The target is the chemotaxis phosphatase CheX from Demequina: MTATIDWAPVLAGDPLLQISQELFSTMIDLEPGLVERWVGDRPILDDPRYTWVDVAGEQLVRVVIGTGRETGEAITRALLGLPDGTPVSDEDYVDAVGEVANVVCGNVKSLVTHPGTLTIPVVAPAAPALEHGTCLEDACLSWRGAPITVALWLLP

The starting design is a 67-residue minibinder: ERIRRRAAFRLPKKGDGNQFLTFFIRVPPDGKSLELRYLDNDANEVQSYELKNFDEVLEKIEEILSQ

Here is the predicted structure of the unmutated complex.
């Protein structure tokens, strides 16, 4: 019979923080240490944007990343090697924050050996509908002092 | 100059246990090489290699995973 994914050992390792630290260190910052756990109350995102990627399959998994718009633009400049202050087109923005969501979701997929396929990233000013989902982890992070949220959901 | 070919892979290290490394690969703007990066947790450093082609990338990854 098809085995249910056992999330417990994966979640015990704080995977969203670890995956995010590895991703930002290698692709964005080119040094470790700029992503940390957010201290204090859940942050308020200024001019929020949400990016999500799903793993489609028998068990639907969604990773949702929240940033302020300026934070997403800074991520885009760093990923694409653009100078500070360079205007960020919508196309480049979606490409970059979508890549971040792809990497996080792909790493989650690998950790639990999920057989499904990643969906194309979606970027929107509002968070996706998560009614009736189960939140497995909701990490509030700080990147260079700016808040980033990363959430892992199981959807019916 | 904006669109860069890139990928990330999370791969298990050889041996017992659930130790993994995430490798990031990108094609620089000149398109003539491949950059491979990973976080070396022991040294707390990002390691970066410029390699000629994907065969060299796979060889380097296998070498690193065998450490």
């Amino acid at each position: 019979m098809t085995a249910t994914i056992d999330w417990a050992p994966v979640l015990a390792g704080d995977p969203l923080l670890q995956i995010s630290q590895e991703l930002f260190s290698t692709m964005i910052d080119l040094e470790p240490g700029l992503v940390e756990r957010w201290v204090g109350d859940r942050p308020i995102l200024d001019d929020p944007r949400y990016t999500w990627v799903d793993v489609a399959g028998e068990q639907l998994v969604r990773v949702v990343i929240g940033t302020g718009r300026e934070t997403g633009e800074a991520i885009t400049r760093a990923l694409l090697g653009l100078p500070d202050g360079t205007p960020v087109s919508d196309e480049d923005y979606v490409d970059a924050v979508g890549e971040v969501a792809n990497v996080v979701c792909g790493n989650v997929k690998s950790l639990v050996t999920h057989p499904g396929t990643l969906t194309i990233p979606v970027v929107a000013p509002a968070a996706p509908a998560l009614e009736h989902g189960t939140c497995l982890e909701d990490a509030c992070l700080s990147w260079r002092g700016a808040p980033i949220t990363v959430a892992l959901w199981l959807l019916p | 100059e904006r669109i860069r070919r890139r990928a990330a892979f999370r791969l298990p290290k050889k041996g017992d246990g659930n130790q993994f490394l995430t490798f990031f690969i990108r094609v620089p703007p000149d398109g003539k090489s491949l950059e491979l990066r990973y976080l070396d947790n022991d040294a707390n450093e990002v390691q970066s290699y410029e390699l000629k082609n994907f065969d060299e990338v796979l060889e380097k990854i296998e070498e690193i995973l065998s450490q």

The binder lays its sheet across a mostly helical site. Target Leu23, Met27, Leu79 and Val103 offer a hydrophobic surface, with Glu22, Thr26 and Asn107 as polar neighbours, an acidic patch at Asp92, Asp95 and Glu99, and a loop at Leu30 to Pro32. All structures and binding effects here are computed, not measured.

Trial 1 changes binder Pro29 to Glu in a loop and Glu45 to Lys in strand 4; neither original residue keeps contact with the target. Provided both are present, the binder's hold is predicted to tighten, and they enter the parent sequence. Lys45 only grazes target Pro32, so the contacts do not explain the gain.

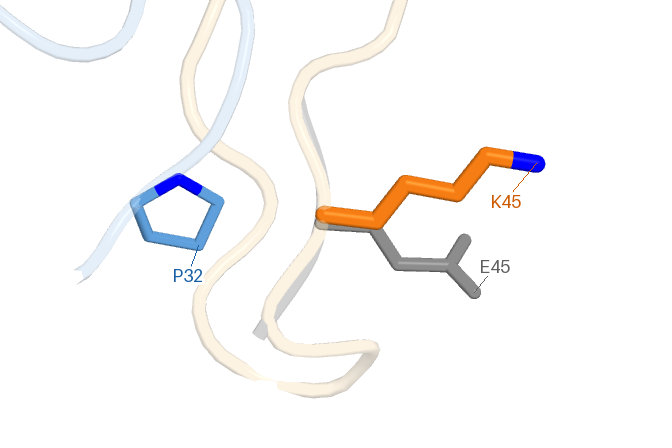
Glu45 to Lys near target Pro32, with the old side chain gray, the new one orange and target residues blue. Each close-up shows one of several predicted models, with close polar atoms joined by dashes; some don't hold up in repeat predictions, and the text doesn't count them.

Trial 2 changes Phe24 to Val and Arg26 to Lys in strand 2. Both originals touch target Met27, and Phe24 also meets Leu23 and Thr26. The model expects binding to fall, and the parent stands. Val24 misses target Leu23, while Lys26 hydrogen-bonds to the backbone of target Met27 and Leu79. Either substitution could be responsible.

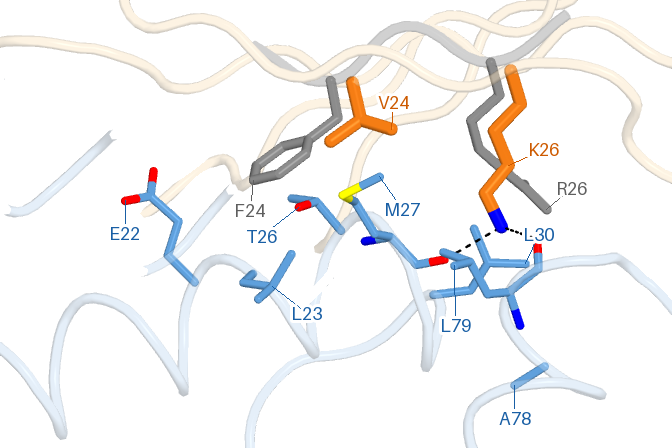
Phe24 to Val and Arg26 to Lys, with target Leu23, Thr26, Met27 and Leu79.

Trial 3 changes Leu39 to Ser and Asn44 to His. Leu39, in strand 3, rests against target Glu22 and Pro32, and Asn44 brushes that proline. By the model's account, binding is likely about the same, so neither is kept. Ser39 hydrogen-bonds to target Glu22 and Thr26, perhaps offsetting the lost packing.

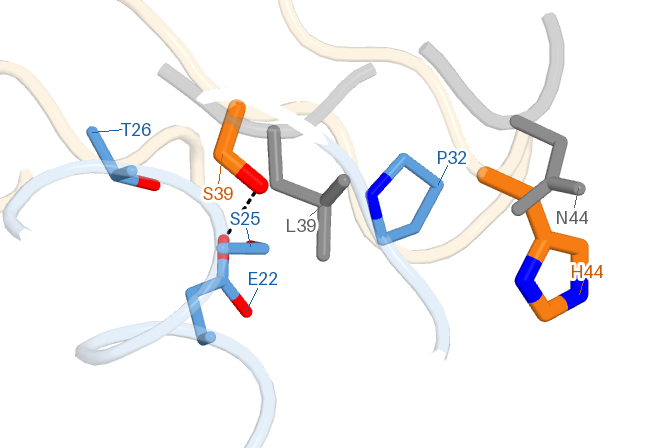
Leu39 to Ser and Asn44 to His, with target Glu22, Thr26 and Pro32.

Trial 4 changes Arg4 to Val and Ala8 to Leu in strand 1. Arg4 has no lasting partner, and Ala8 touches target Val103. This binder is predicted to bind more avidly than the parent and replaces it. Val4 stays off the target, whereas Leu8 adds target Met27, suggesting better coverage of the hydrophobic surface.

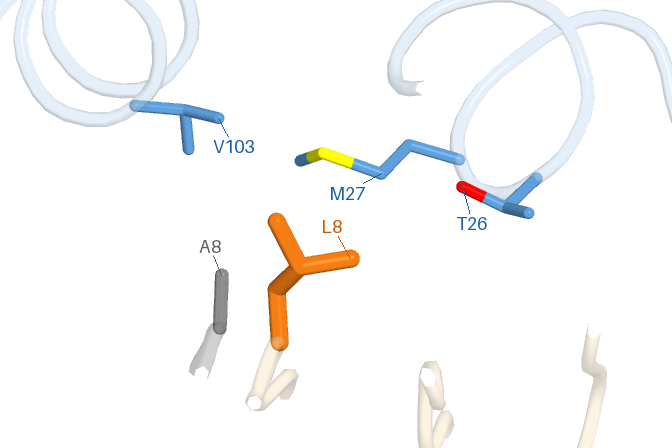
Ala8 to Leu, with target Thr26, Met27 and Val103.

Trial 5 changes Arg10 to Gln and Arg37 to Asn. Arg10 forms a salt bridge with target Glu22; Arg37 bonds to the backbone of target Thr26 and leans on Leu30. With this pair, the modelled hold tightens, and both are kept. Gln10 hydrogen-bonds to target Asn107, and Asn37 only skims the surface. Binder Leu8, Thr22 and Leu39 gain packing, so shorter side chains may let the sheet settle closer.

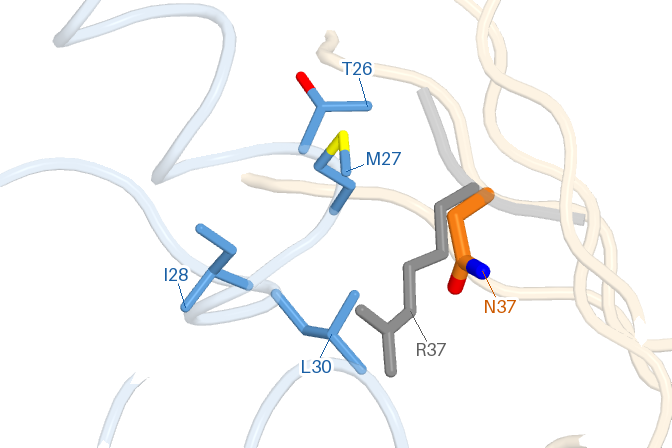
Arg37 to Asn, with target Thr26 and Leu30.

Trial 6 changes Thr22 to Val and Phe24 to Ala. Binder Thr22 hydrogen-bonds to target Glu22 and touches Thr26, while Phe24 covers target Thr26 and Met27. The model expects binding to rise, and both carry forward. Val22 lies against target Glu22, Ala24 keeps the ring's partners, and Leu8 gains target Glu22 and Leu23, although binder Arg6 loses its salt bridges. Removing the ring may make room for strand 1.

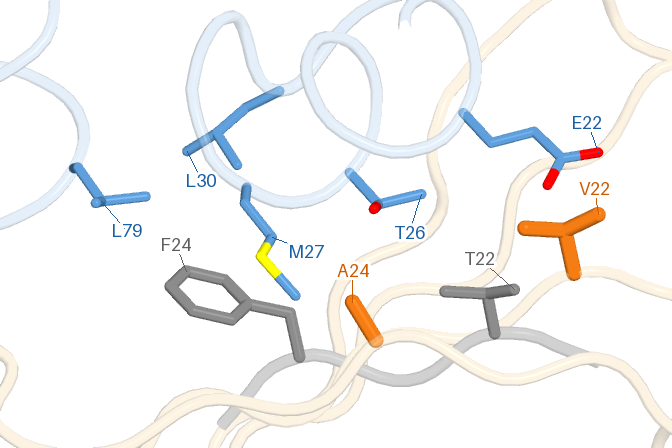
Thr22 to Val and Phe24 to Ala, with target Glu22, Thr26 and Met27.

Trial 7 changes Gln10 to Arg and Asn44 to Gly. Gln10 now hydrogen-bonds to target Glu22 and Asn107, and Asn44 grazes target Pro32. The model suggests little effect on binding, so the parent stays. Arg10 regains its salt bridge to target Glu22, plausibly an even exchange for the hydrogen bonds.

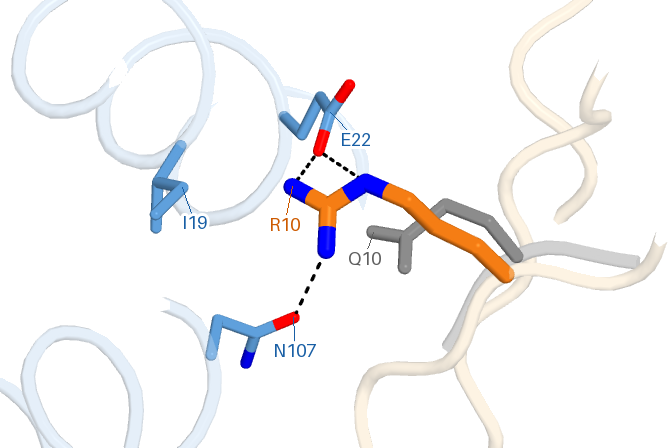
Gln10 to Arg, with target Ile19, Glu22 and Asn107.

Trial 8 changes Ile3 to Met and Leu8 to Tyr. Ile3, in a loop, holds target Leu80 through packing and a main-chain hydrogen bond; Leu8 meets target Glu22, Leu23 and Val103. The variant is expected to bind more avidly and becomes the parent sequence. Both positions keep their partners, while Tyr8 adds target Met27 and a hydrogen bond to the Leu23 backbone. Binder Arg6 also recovers its salt bridges. A ring anchored by its hydroxyl seems the likelier contributor, though Met3 may help.

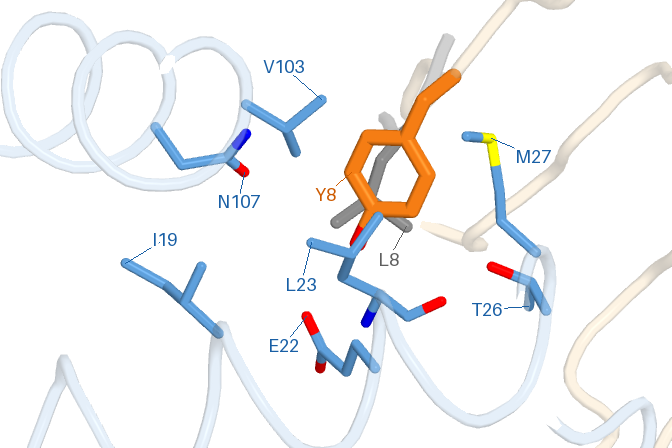
Leu8 to Tyr, with target Glu22, Leu23, Met27 and Val103.

Trial 9 changes Met3 to Ala and Glu35 to Phe. Met3 sits on target Leu80, and Glu35, in strand 3, just reaches target Leu30. With these present, the predicted hold loosens, and both are dropped. Ala3 retains the Leu80 contacts, and Phe35 finds no stable partner. Less buried surface or an exposed ring might account for the loss.

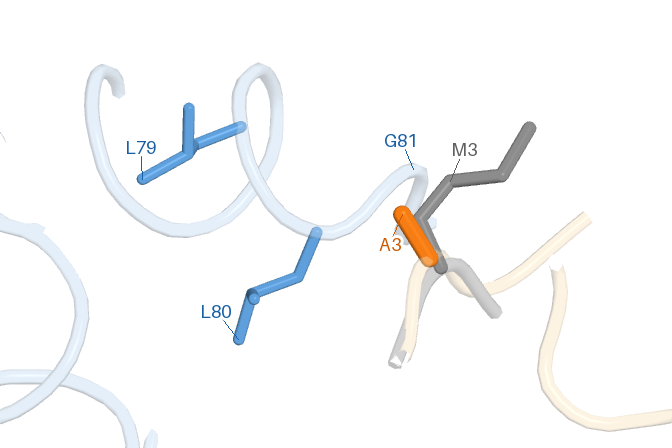
Met3 to Ala, with target Leu79, Leu80 and Gly81.

Trial 10 changes Gln19 to Glu and Glu35 to Gln. Binder Gln19 lies in a loop off the interface, and Glu35 skims target Leu30. The model expects binding to hold steady, and the parent is retained. Contacts are unchanged, suggesting that charge matters little at these peripheral positions.

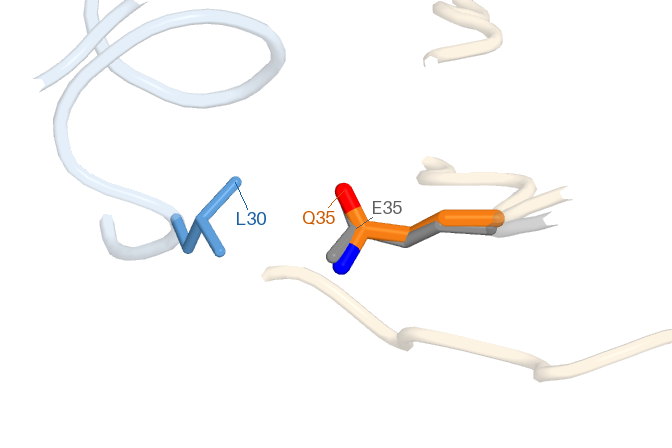
Glu35 to Gln beside target Leu30.

Trial 11 changes Tyr8 to Phe and Ala24 to Gln. Tyr8 bonds to the backbone of target Leu23, and Ala24 lies against target Thr26 and Met27. According to the model, the pair likely diminishes binding severely, and it is discarded. No reliable arrangement of the complex emerges. The missing hydroxyl, a polar amide crowding the neighbouring ring, or both could be the cause.

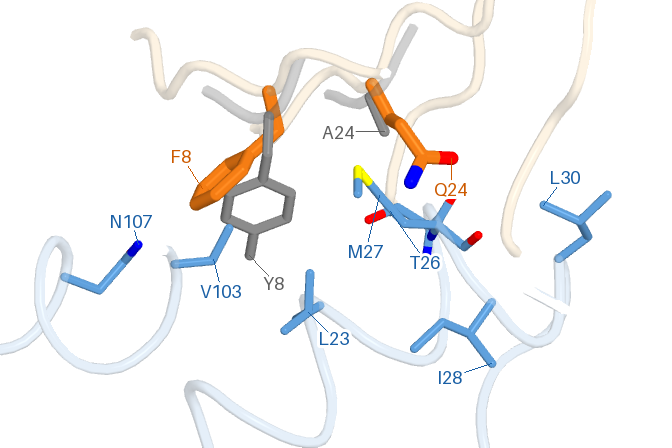
Tyr8 to Phe and Ala24 to Gln laid onto the parent's pose, with target Leu23, Thr26 and Met27.

Trial 12 changes Tyr8 to Ala and Val57 to Ala. Tyr8 spans the hydrophobic surface, whereas Val57, in the binder's helix, has no regular target contact. This binder is predicted to bind far less avidly and is set aside. Ala8 keeps target Met27 and Val103 but loses Glu22 and Leu23. That probably matters, although Ala57 could also disturb the fold.

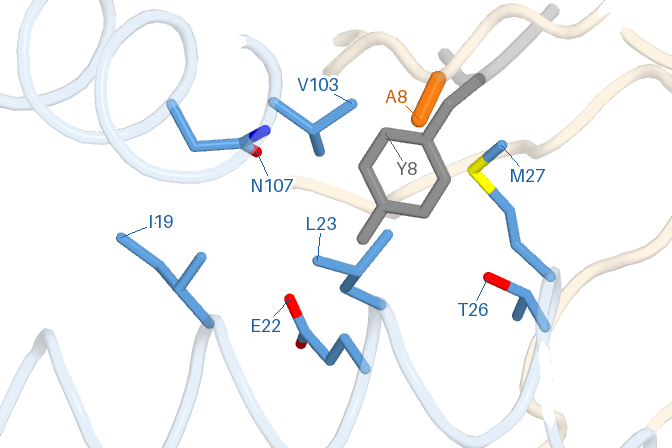
Tyr8 to Ala, with target Glu22, Leu23, Met27 and Val103.

Trial 13 changes Arg6 to His and Asn44 to Ile. Arg6 lies along target Met27 and Leu79 and pairs with Asp95 and Glu99; Asn44 brushes target Pro32. With both substitutions, the computed hold loosens sharply, and the parent stands. The binder cannot be placed with confidence. Histidine, shorter and mostly neutral, is presumably a poor match for the acidic patch.

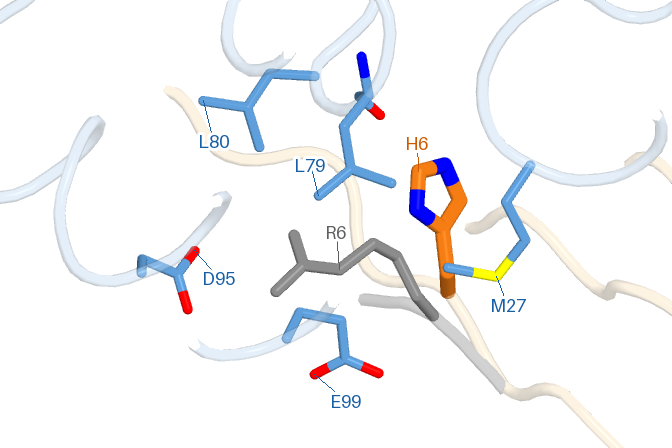
Arg6 to His laid onto the parent's pose, with target Met27, Leu79, Asp95 and Glu99.

Trial 14 changes Tyr8 to His and Arg26 to Tyr. Tyr8 is anchored at target Leu23, while binder Arg26 touches target Leu30 and bonds to the backbone of Ala78 and Leu79. The model expects binding to fall steeply, so neither is kept. The pose is too uncertain to give contacts, but histidine may lack tyrosine's reach, and tyrosine may not reproduce arginine's hydrogen bonding.

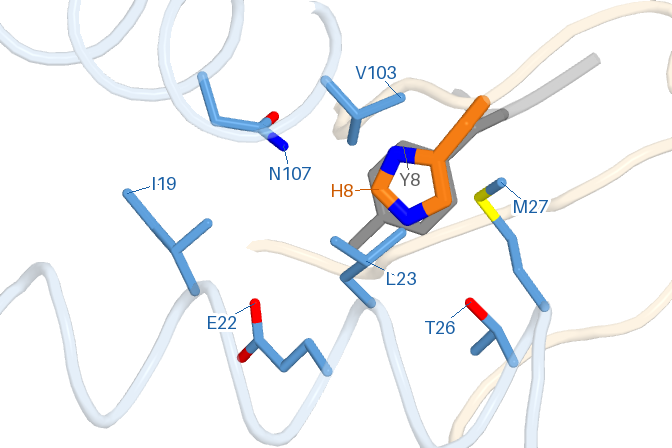
Tyr8 to His, with target Leu23, Met27 and Val103.

Trial 15 changes Ala7 to Gly and Leu39 to Phe. Ala7 grazes target Met27, and Leu39 rests on target Glu22. From what the model says, this likely weakens binding greatly, and the parent remains. Gly7 still grazes Met27, while Phe39 trades target Glu22 for Pro32. Such modest shifts hardly explain the loss; glycine may destabilise strand 1, or the ring may fit poorly.

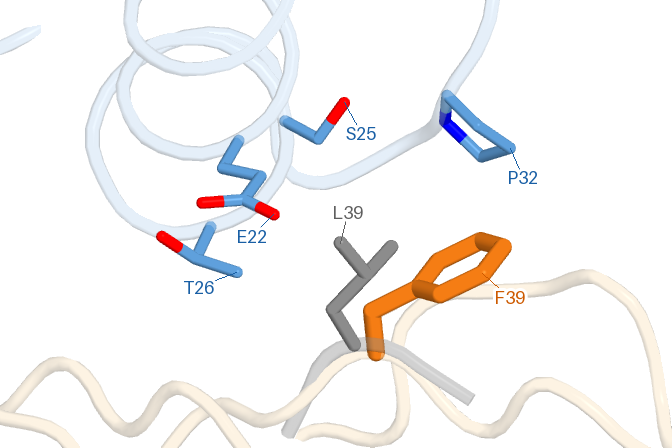
Leu39 to Phe, with target Glu22, Ser25 and Pro32.

Trial 16 changes Met3 to Tyr, against target Leu80, and Tyr8 to Val, over the hydrophobic surface. The variant is expected to bind much less avidly and is dropped. Tyr3 adds target Gly81, but Val8 loses target Glu22 and the hydrogen bond to Leu23. Valine's remaining hydrophobic contacts may not suffice, though Tyr3 could share the blame.

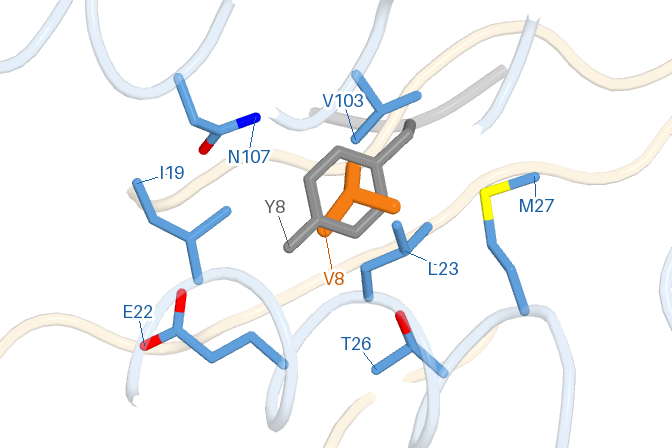
Tyr8 to Val, with target Glu22, Leu23, Met27 and Val103.

Trial 17 changes Tyr8 to Gly and Glu35 to Asn. Tyr8 touches target Glu22, Leu23, Met27 and Val103, and Glu35 skims target Leu30. With this pair, the predicted hold loosens greatly, and neither survives. Gly8 only brushes target Met27, Asn35 disengages, and binder Arg6 and Arg26 lose polar contacts. The tyrosine may therefore help seat its neighbours too.

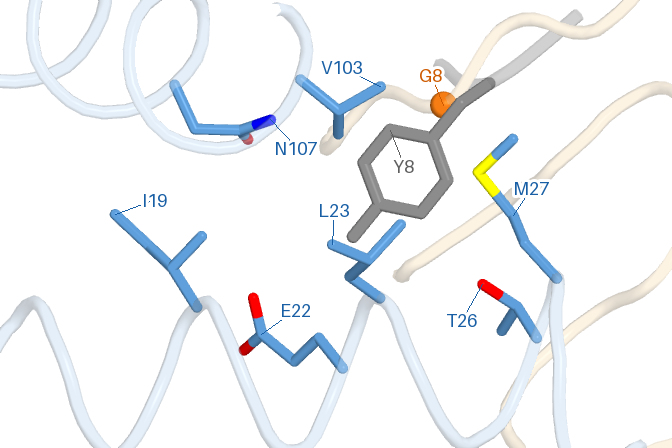
Tyr8 to Gly, with target Leu23, Met27 and Val103.

Trial 18 changes Val22 to Lys and Val46 to Phe. Binder Val22 meets target Glu22, and Val46, in strand 4, nestles against target Ser25, Leu30 and Glu31. The model expects binding to fall sharply, and the parent is unchanged. No dependable pose results. Lysine could in principle pair with the glutamate, but either larger side chain may obstruct the sheet's approach.

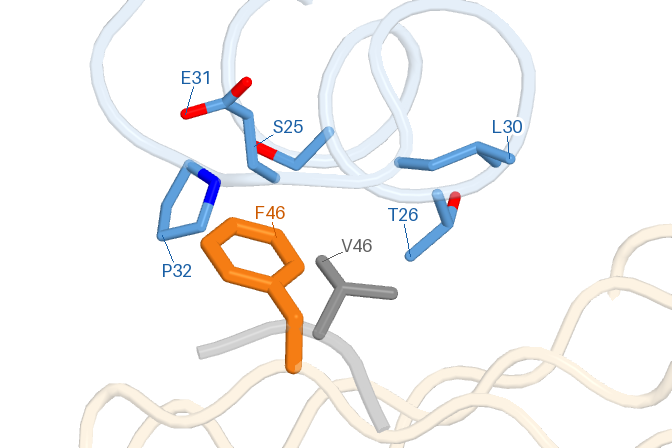
Val46 to Phe laid onto the parent's pose, with target Ser25, Leu30 and Glu31.

The best design comes from trial 8 and is predicted to bind far better than the start. It carries the new residues Met3, Val4, Tyr8, Gln10, Val22, Ala24, Glu29, Asn37 and Lys45: ERMVRRAYFQLPKKGDGNQFLVFAIRVPEDGKSLELNYLDNDANKVQSYELKNFDEVLEKIEEILSQ

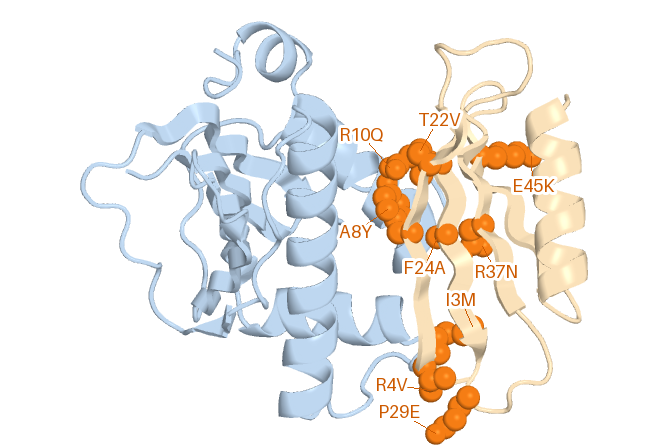
The whole final complex, with the target pale blue, the binder pale orange and side chains that differ from the start as orange spheres.

The predictions favor an interface built around strand 1. Binder position 8 suits tyrosine, which covers target Leu23, Met27 and Val103 while hydrogen-bonding to the backbone. Arginines at 2 and 6 meet the acidic patch, and another at 26 reaches the backbone of target Ala78 and Leu79. Methionine at 3 lies against target Leu80, and position 10 accepts glutamine or arginine facing target Asn107 or Glu22.

Across the rest of the sheet, the predictions favor compact side chains: valine at 22 and 46, alanine at 24, asparagine at 37, and leucine or serine at 39. They disfavor designs that replace Tyr8, Arg6 or Arg26, put glycine in strand 1, or add bulk at 22, 24, 39 or 46. Because every substitution comes paired with another, each of these single-position preferences remains an inference.